# Mutations in a minibinder against TagF

A tryptophan on one helix of the target lay at the heart of the site, with histidine and arginine side chains further along that helix and a β-strand nearby. The target was the type VI secretion system-associated protein TagF from Alphaproteobacteria, and the binder was a 74-residue miniprotein. All structures and binding outcomes described here came from computational prediction, and none was measured.

Target sequence: MPDAAVILPGFFGKLPAMGDFVTRGLTASFVGPWDRWITRHLVHRFSEGSVSAHLALRFILGPEAFGPMTGVVMASADRAGRRFPLTIAAAPPIASTDIATLAADWPEALEAAGKSASDGAMDGDGLAARLVAPP

Starting binder sequence: QSGIFPVDGVKVQAKSSNPMDMVLILLQFIENTEDKEERKELIKELKKYSKKLSKKEKKKVKKALKKILKKVNQ

Backbone model:
């Protein structure tokens, strides 16, 4: 990783092109609490396969929680079909800490990249190549 | 505008062309959040998406919500 900071979005979860969990470009100080949050609130529905494969949620965490972080989370699975959500996230720039200032195009781009990965069209290197920094 | 709602310190905005997806996720949020004010906002969001469901689906959702609320209010 060329920088320690989150200059580009990172990701955490499962992709059909990968054999197990991936974590890239996200710190443990985010991933730990985030894993607990998604396990409490999302994994049951996403693991059942009851929600569509392309359901995506946009999220924002403030520094008063375990942020600042913003991104998307969606249904996914690994190569063996074991379901677990895919998260794509980045720290927002300081000048854009108000979520109302983030362009809708950026979260849409994350959703599109994540959908391709969660459909098996690309592996972790492919997903990383598609991600763009928040504006 | 369209709802950003808090779930245990995470502000969430959901978009789906399938309103049942939204209802299922919101039922899970309602069951697992501990904050009463957050739960009220989640129920408002649930009702919004439920309007897009069939009468039969609405009945199932109403029954599921009642069961959840009985459990969380014990």
């Amino acid at each position: 990783m060329p920088d320690a900071a989150v200059i580009l979005p990172g990701f955490f979860g499962k992709l059909p092109a990968m054999g197990d969990f991936v974590t890239r470009g996200l710190t443990a100080s985010f991933v730990g609490p985030w894993d607990r949050w998604i396990t409490r609130h999302l994994v049951h529905r996403f693991s059942e396969g009851s929600v569509s494969a392309h359901l995506a949620l946009r999220f924002i965490l403030g520094p008063e929680a375990f942020g600042p972080m913003t991104g998307v989370v969606m249904a996914s699975a690994d190569r063996a079909g074991r379901r677990f959500p895919l998260t794509i996230a980045a720290a927002p720039p300081i000048a854009s800490t108000d979520i109302a200032t983030l362009a809708a195009d950026w979260p849409e781009a994350l959703e599109a990249a994540g959908k391709s990965a969660s459909d098996g069209a690309m592996d972790g290197d492919g997903l990383a190549a598609r991600l763009v920094a928040p504006p | 505008q369209s709802g950003i709602f808090p779930v245990d310190g995470v502000k969430v905005q959901a978009k789906s062309s399938n309103p049942m997806d939204m209802v299922l996720i919101l039922l899970q949020f309602i069951e697992n959040t501990e904050d009463k004010e957050e739960r009220k906002e989640l129920i408002k969001e649930l009702k919004k998406y439920s309007k897009k469901l069939s009468k039969k689906e609405k009945k199932k959702v109403k029954k599921a919500l009642k069961k959840i609320l009985k459990k969380v209010n014990q």

In the starting model, the binder's second strand paired with the target's strand at Arg58 and Ile60. The binder's Val7, Val10, Val12 and Phe29 gathered around the target's Trp37, while its first helix lay against the target's Arg40 to Phe46 and the loop around Ser52. Each trial was made on the parent, meaning the best design up to that point. Mutations always refer to the binder.

## Trial 1: Ile25→Leu and Thr33→Leu

With Ile25→Leu and Thr33→Leu, predicted binding was essentially unchanged. In the binder's first helix, Ile25 had packed against the target's Leu42, Arg45, Phe46, Val51 and Leu55, whereas leucine settled against the target's Leu57. Loop position 33 only grazed the target with either side chain. The hydrophobic patch apparently accepted more than one packing arrangement. The parent was retained.

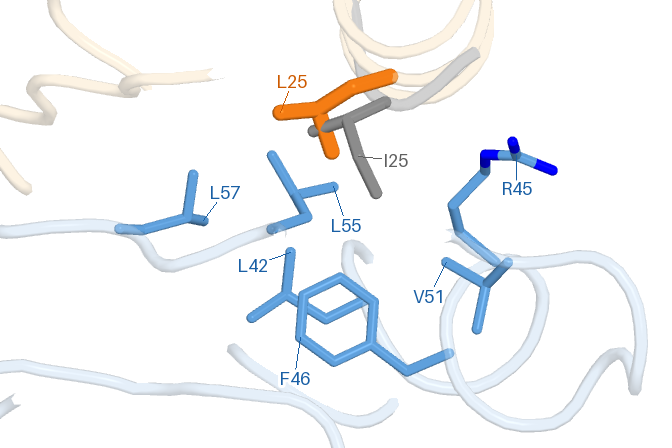
Ile25→Leu, with the old side chain in gray, the new one in orange and the target's Leu42, Arg45, Phe46, Val51, Leu55 and Leu57 in blue. These views use one predicted model apiece and draw its polar contacts as dashes; the text goes by what most predictions agree on, which may be fewer bonds.

## Trial 2: Val7→Lys and Phe29→Val

Val7→Lys and Phe29→Val produced a large predicted loss, and the binder could no longer be placed reliably. Val7, in the first strand, and Phe29, in the first helix, had both packed against the target's Trp37 and His41, with Phe29 also reaching Leu42. Adding a charge and removing an aromatic ring could each have disrupted this cluster. Neither mutation was kept.

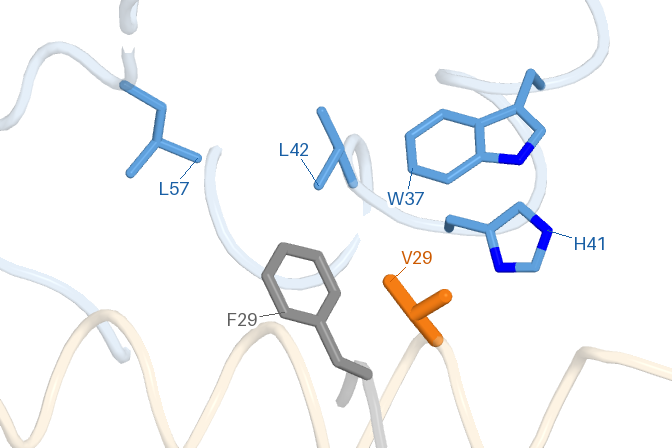
Phe29→Val beside the target's Trp37, His41, Leu42 and Leu57.

## Trial 3: Gln13→Asp and Leu24→Glu

The pair Gln13→Asp and Leu24→Glu was predicted to be harmless. Asp13 preserved the strand's backbone hydrogen bond to the target's Arg58 and packed against that residue. In the first helix, Glu24 gained a salt bridge to the target's Arg45 but gave up leucine's contact with Val51, so the two effects may have cancelled. The parent stayed in place.

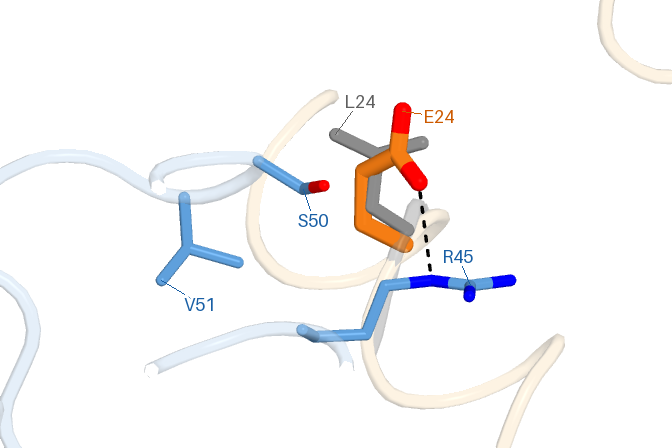
Leu24→Glu with the target's Arg45, Ser50 and Val51.

## Trial 4: Lys11→Arg and Gln13→Glu

Lys11→Arg and Gln13→Glu made no appreciable difference to predicted binding. Both second-strand residues kept their backbone hydrogen bonds, to the target's Ile60 and Arg58 respectively, and Arg11 added packing on Ile60. Glu13 formed no salt bridge with Arg58. Strand pairing uses main-chain atoms, which probably explained the tolerance. The pair was not adopted.

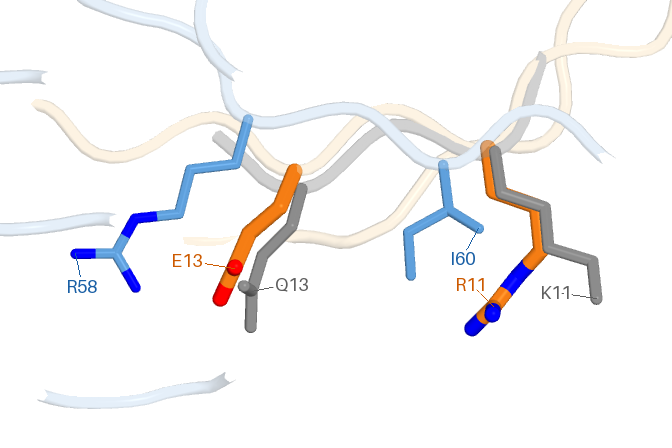
Lys11→Arg and Gln13→Glu opposite the target's Arg58 and Ile60.

## Trial 5: Asp8→Gly and Ile25→Ala

A design carrying Asp8→Gly and Ile25→Ala was predicted to bind more weakly and was discarded. In the loop between the strands, Asp8 had formed a salt bridge with the target's Arg40 and a hydrogen bond with His41; glycine offered only a backbone hydrogen bond to Trp37. Ala25 scarcely reached the target, and the binder's Asp21 lost its hydrogen bonds to the target's Ser52. Either truncation could have been responsible.

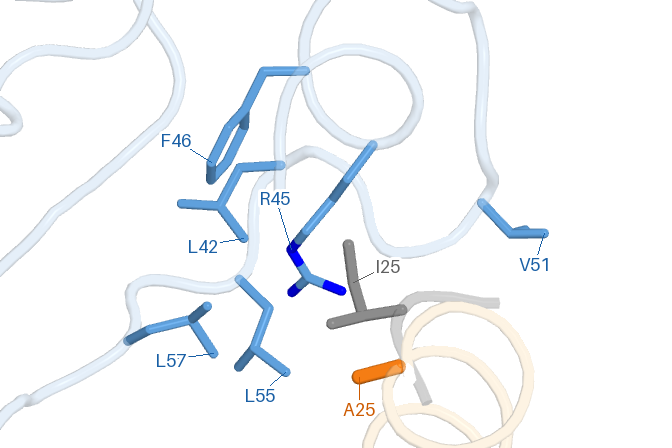
Ile25→Ala with the target's Leu42, Arg45, Phe46, Val51, Leu55 and Leu57.

## Trial 6: Gly9→Met and Asn32→Trp

Predicted binding was sharply reduced by Gly9→Met and Asn32→Trp, which left no dependable model of the complex. Gly9 had skirted the target's Ile60, Leu61 and Ala65, while Asn32, in the first helix, had hydrogen-bonded with the target's Arg40. Methionine may have strained a turn suited to glycine, or tryptophan may have been too bulky beside Arg40. Both were dropped.

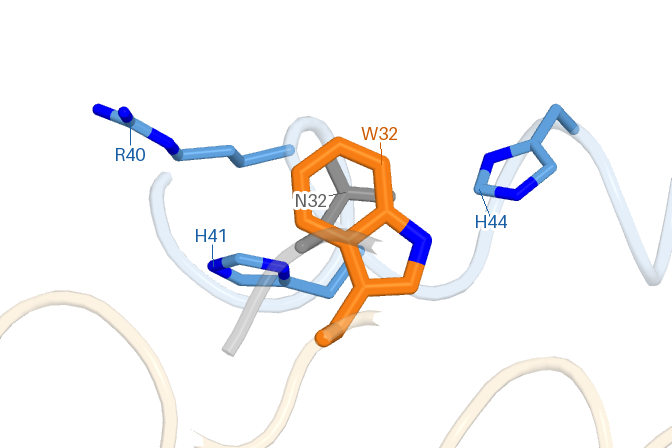
Asn32→Trp near the target's Arg40, His41 and His44.

## Trial 7: Lys11→Arg and Gln28→Asp

Lys11→Arg together with Gln28→Asp gave a predicted gain. Arg11 kept its strand pairing, packed on the target's Ile60 and hydrogen-bonded to the backbone of Thr97. In the first helix, Gln28 had rested against the target's His41 and Arg45, whereas Asp28 formed a salt bridge with Arg45. Arg11 had brought no evident benefit in trial 4, which pointed toward the new charge pair, although Asp28 was not tested alone. This design became the parent.

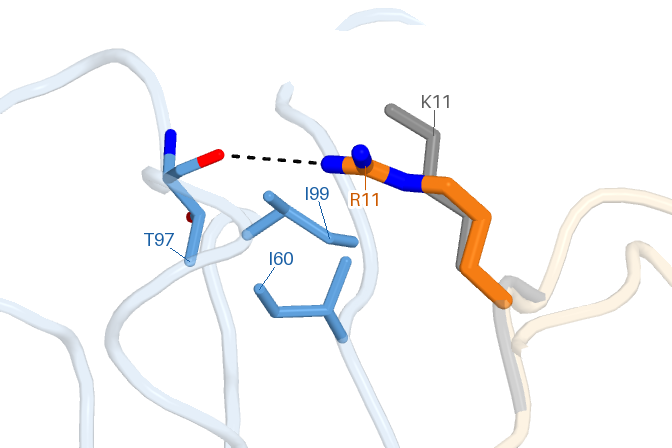
Lys11→Arg with the target's Ile60, Thr97 and Ile99.

## Trial 8: Glu34→Lys

The charge reversal Glu34→Lys left predicted binding about the same. Glu34, in the loop after the first helix, had formed a salt bridge with the target's Arg40. Lysine packed against that arginine despite their like charges. The bridge thus seemed dispensable in this parent, perhaps because the binder's Asp8 also paired with Arg40. Glu34 was retained.

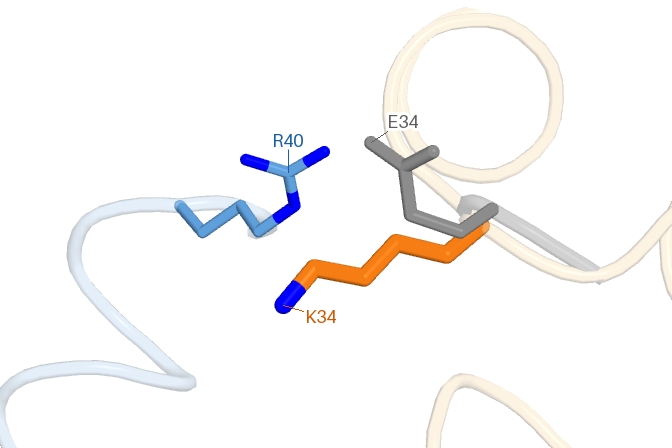
Glu34→Lys next to the target's Arg40.

## Trial 9: Asp28→Glu

Asp28→Glu was predicted to be neither helpful nor harmful. The longer side chain kept the salt bridge to the target's Arg45, added packing on His41 and His44, and hydrogen-bonded to His44. These extra contacts brought no evident advantage, suggesting that the negative charge mattered more than its reach. Asp28 remained in the parent.

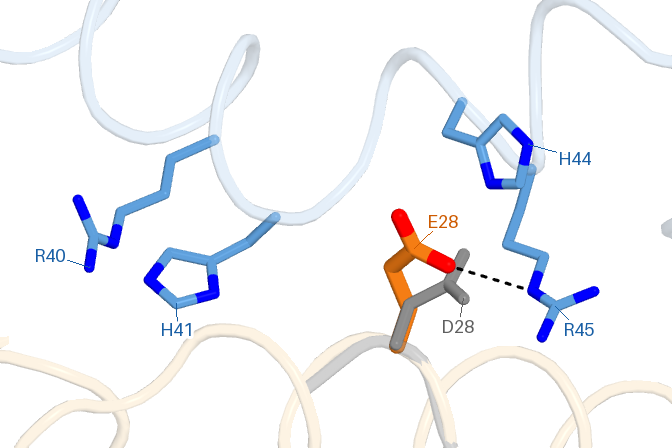
Asp28→Glu among the target's Arg40, His41, His44 and Arg45.

## Trial 10: Lys15→Arg

Predicted binding was improved by Lys15→Arg. In the parent, this second-strand lysine had packed on the target's Arg58 and formed a salt bridge with Glu108. Arginine stayed close to the like-charged Arg58, bridged to Glu111 instead and gained a backbone hydrogen bond with Ala56. The binder's Ser16 also came to rest on the target's Leu55. Longer strand pairing plausibly outweighed some lost packing in the binder's first helix, and Arg15 was carried forward.

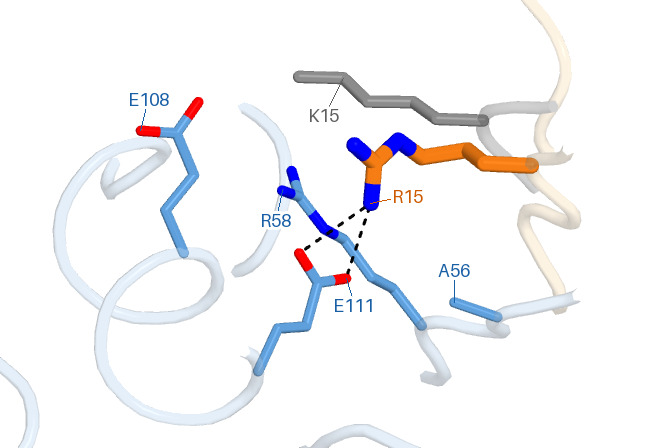
Lys15→Arg with the target's Ala56, Arg58, Glu108 and Glu111.

## Trial 11: Ser17→Lys and Lys47→Tyr

Ser17→Lys and Lys47→Tyr yielded no clear predicted gain or loss. Loop position 17 only brushed the target's His54 as either serine or lysine, and position 47, in the second helix, made no persistent contact with the target. Both probably lay too far from the main interface to matter here, and the parent was kept.

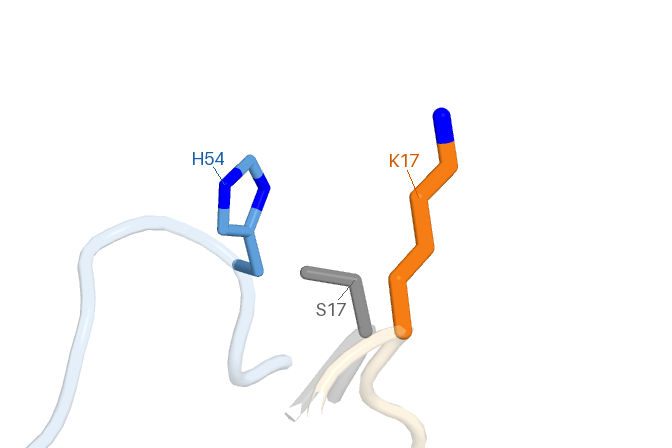
Ser17→Lys near the target's His54.

## Trial 12: Phe29→Tyr

The single mutation Phe29→Tyr was predicted to be very harmful and was rejected. Phenylalanine had packed against the target's His41 and Leu42, but tyrosine made only glancing contact with them and with Leu57. The binder's Leu24 also lost its packing on the target's Arg45, and Asn32 its backbone hydrogen bond to Arg40. The added hydroxyl probably found neither room nor a polar partner, unsettling the helix.

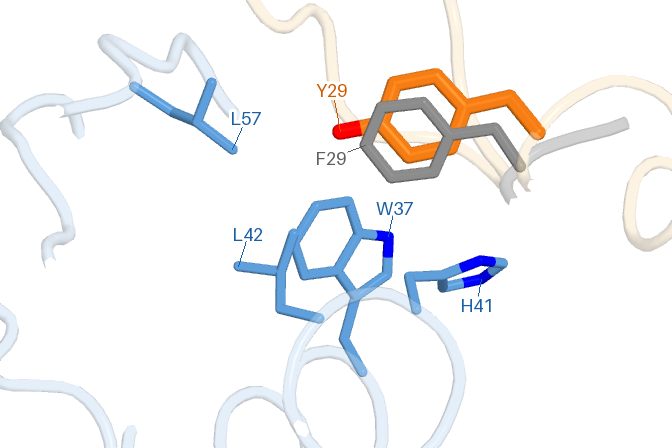
Phe29→Tyr with the target's Trp37, His41, Leu42 and Leu57.

## Trial 13: Gln13→Glu and Ser17→Lys

After Gln13→Glu and Ser17→Lys, predicted binding was much as before. Glu13 maintained the backbone hydrogen bond to the target's Arg58, again without a salt bridge, and Lys17 remained at the fringe of His54. A nearby opposite charge was evidently not enough to create an ion pair. The parent was not replaced.

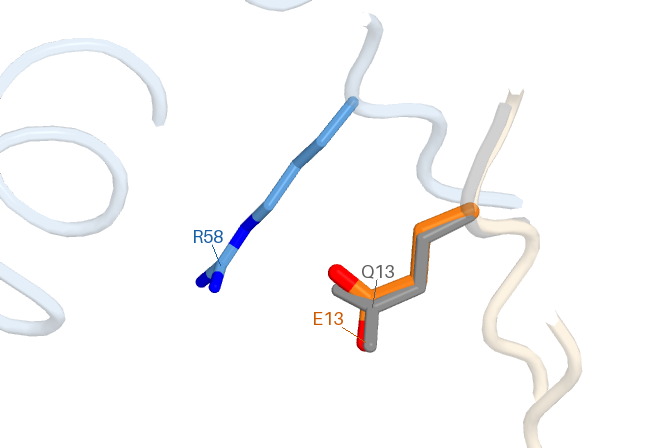
Gln13→Glu opposite the target's Arg58.

## Trial 14: Val12→Tyr and Gln13→Asp

Val12→Tyr combined with Gln13→Asp led to a predicted loss. Val12 had packed on the target's Trp37 and Leu57, whereas tyrosine only skimmed Arg58 and Phe59; the binder's Val10 also lost contact with Phe59. Asp13 kept its backbone pairing and had been tolerated in trial 3. The likelier cause was therefore a ring too large for the space beside Trp37. Neither mutation was carried forward.

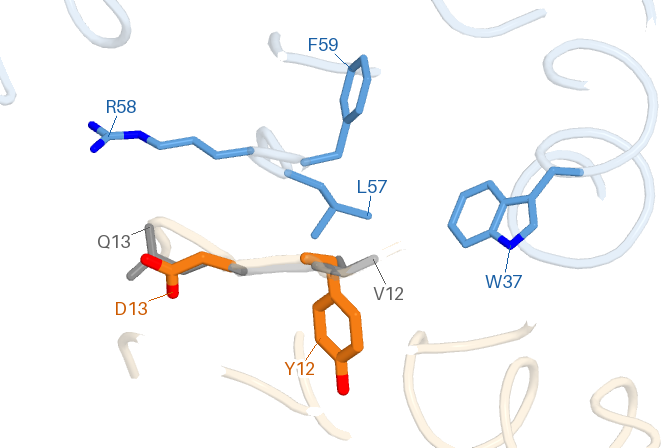
Val12→Tyr and Gln13→Asp with the target's Trp37, Leu57, Arg58 and Phe59.

## Trial 15: Ser17→Lys and Asn18→Tyr

With Ser17→Lys and Asn18→Tyr, the binder was predicted to bind more tightly. Ser17 had only brushed the target's His54 and Asn18 had made no lasting contact, but both new loop residues packed against that histidine. Lys17 had shown no benefit in trials 11 and 13, so the aromatic ring probably made the difference, alone or with the lysine. Although the binder's Val12 and Ile25 lost some packing, this design became the parent.

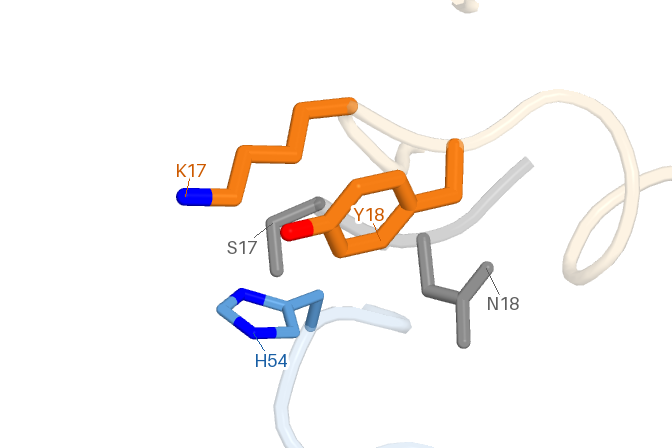
Ser17→Lys and Asn18→Tyr beside the target's His54.

## Trial 16: Gln13→Arg and Asn32→Pro

Gln13→Arg and Asn32→Pro reduced predicted binding. Arg13 kept its strand pairing and reached the target's Leu102, but placed a positive charge near Arg58. Pro32 packed on the target's Arg40 and His41 while losing the hydrogen bonds that asparagine had made with Arg40. Charge repulsion, the missing bonds or distortion of the helix by proline could each have contributed. The parent stood.

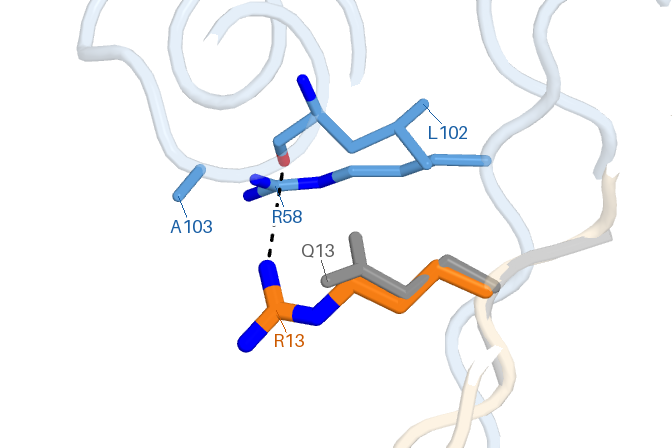
Gln13→Arg with the target's Arg58, Leu102 and Ala103.

## Trial 17: Val10→Phe and Arg11→Tyr

A large predicted loss followed Val10→Phe and Arg11→Tyr, and both were discarded. Phe10 still packed on the target's Trp34 and Trp37 but exchanged Phe59 for Leu61 and Phe66. Tyr11 kept the backbone bond to the target's Ile60 while its side chain moved to Ile99. The binder's Val7 lost its backbone hydrogen bond to Trp37. The rings may have displaced the strands, although the contacts did not fully explain the size of the loss.

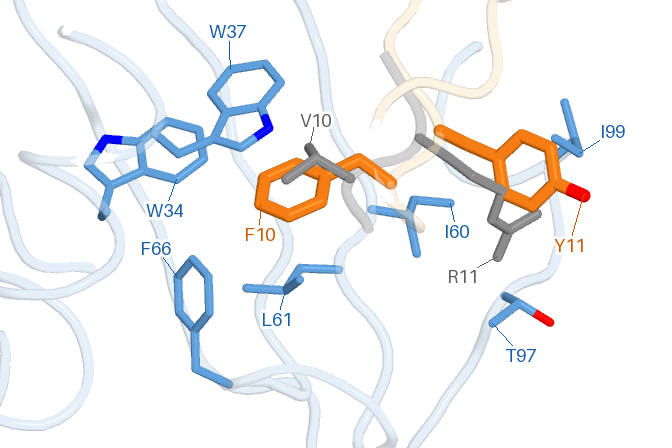
Val10→Phe and Arg11→Tyr with the target's Trp34, Trp37, Ile60, Leu61, Phe66, Thr97 and Ile99.

## Trial 18: Ser16→Leu and Glu34→Lys

The design with Ser16→Leu and Glu34→Lys was predicted to bind far more weakly. Leu16 packed on the target's Leu55 as serine had, but the binder's Arg15 lost its backbone bond to Ala56, and Lys17 and Tyr18 left His54. Lys34 again replaced a salt bridge to the target's Arg40 with a like charge. That reversal had been tolerated on an earlier parent in trial 8, so leucine disturbing the end of the strand was the stronger suspect. Neither was kept.

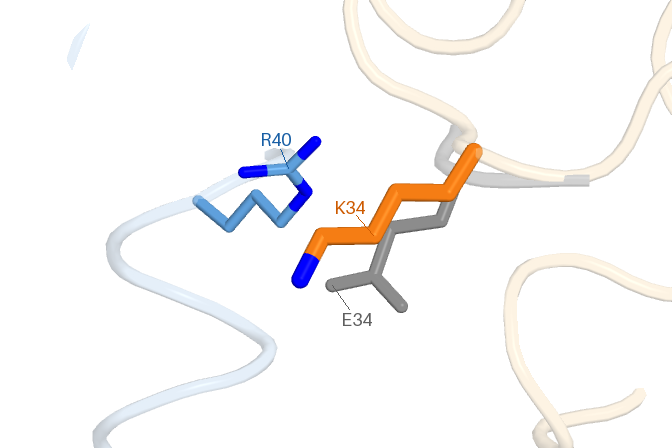
Glu34→Lys beside the target's Arg40.

## Trial 19: Gln13→Glu and Tyr18→Trp

Gln13→Glu and Tyr18→Trp left predicted binding effectively unchanged. Glu13 reproduced glutamine's backbone bond and packing with the target's Arg58, and Trp18 packed on His54 as tyrosine had. Either aromatic ring seemed to serve at this edge of the site, and the parent was retained.

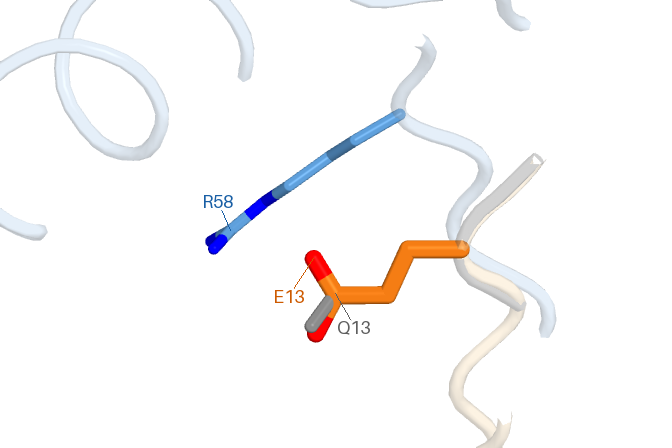
Gln13→Glu alongside the target's Arg58.

## The final design

The best design was that of trial 15, which carried Lys11→Arg, Lys15→Arg, Ser17→Lys, Asn18→Tyr and Gln28→Asp. Its interface was modelled with confidence, and its predicted binding was greatly improved over the start.

Final binder sequence: QSGIFPVDGVRVQARSKYPMDMVLILLDFIENTEDKEERKELIKELKKYSKKLSKKEKKKVKKALKKILKKVNQ

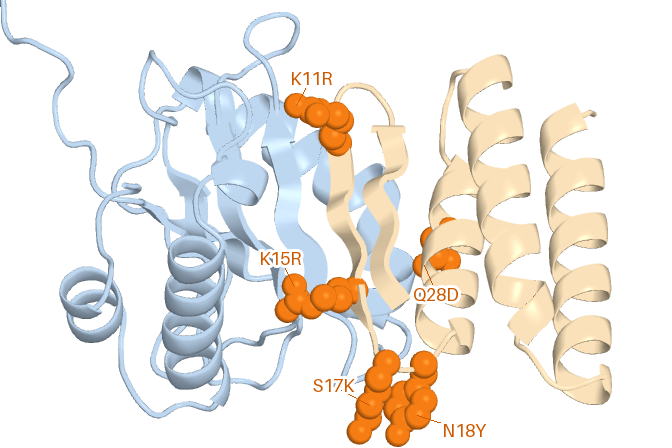
The final complex, with the target in pale blue, the binder in pale orange and the side chains that differ from the start as orange spheres.

## What the predictions favored

The predictions favored a binder strand paired with the target's Ala56, Arg58 and Ile60 through the backbone of positions 15, 13 and 11. Arginine was preferred to lysine at 15, while position 13 accepted glutamine, glutamate or aspartate. Compact valines at binder positions 7, 10 and 12 suited the target's Trp37, and phenylalanine at 29 suited His41 and Leu42.

Around this core, the favored designs placed an acidic residue at 28 against the target's Arg45, and an aromatic residue at 18, beside Lys17, against His54. They retained Asp8 and Asn32 at the target's Arg40, Asp21 at Ser52, a small serine at 16 and a sizeable aliphatic residue at 25.

The clearest mutation to avoid was tyrosine at 29. Predicted losses also accompanied lysine at 7 with valine at 29, added bulk at 9, 10, 12 or 16, tyrosine at 11, arginine at 13, truncation at 8 and 25, and tryptophan or proline at 32, although these were all tested in pairs. Extra contacts alone did not ensure a predicted gain; the favored mutations left the core in place and added interactions at its edges.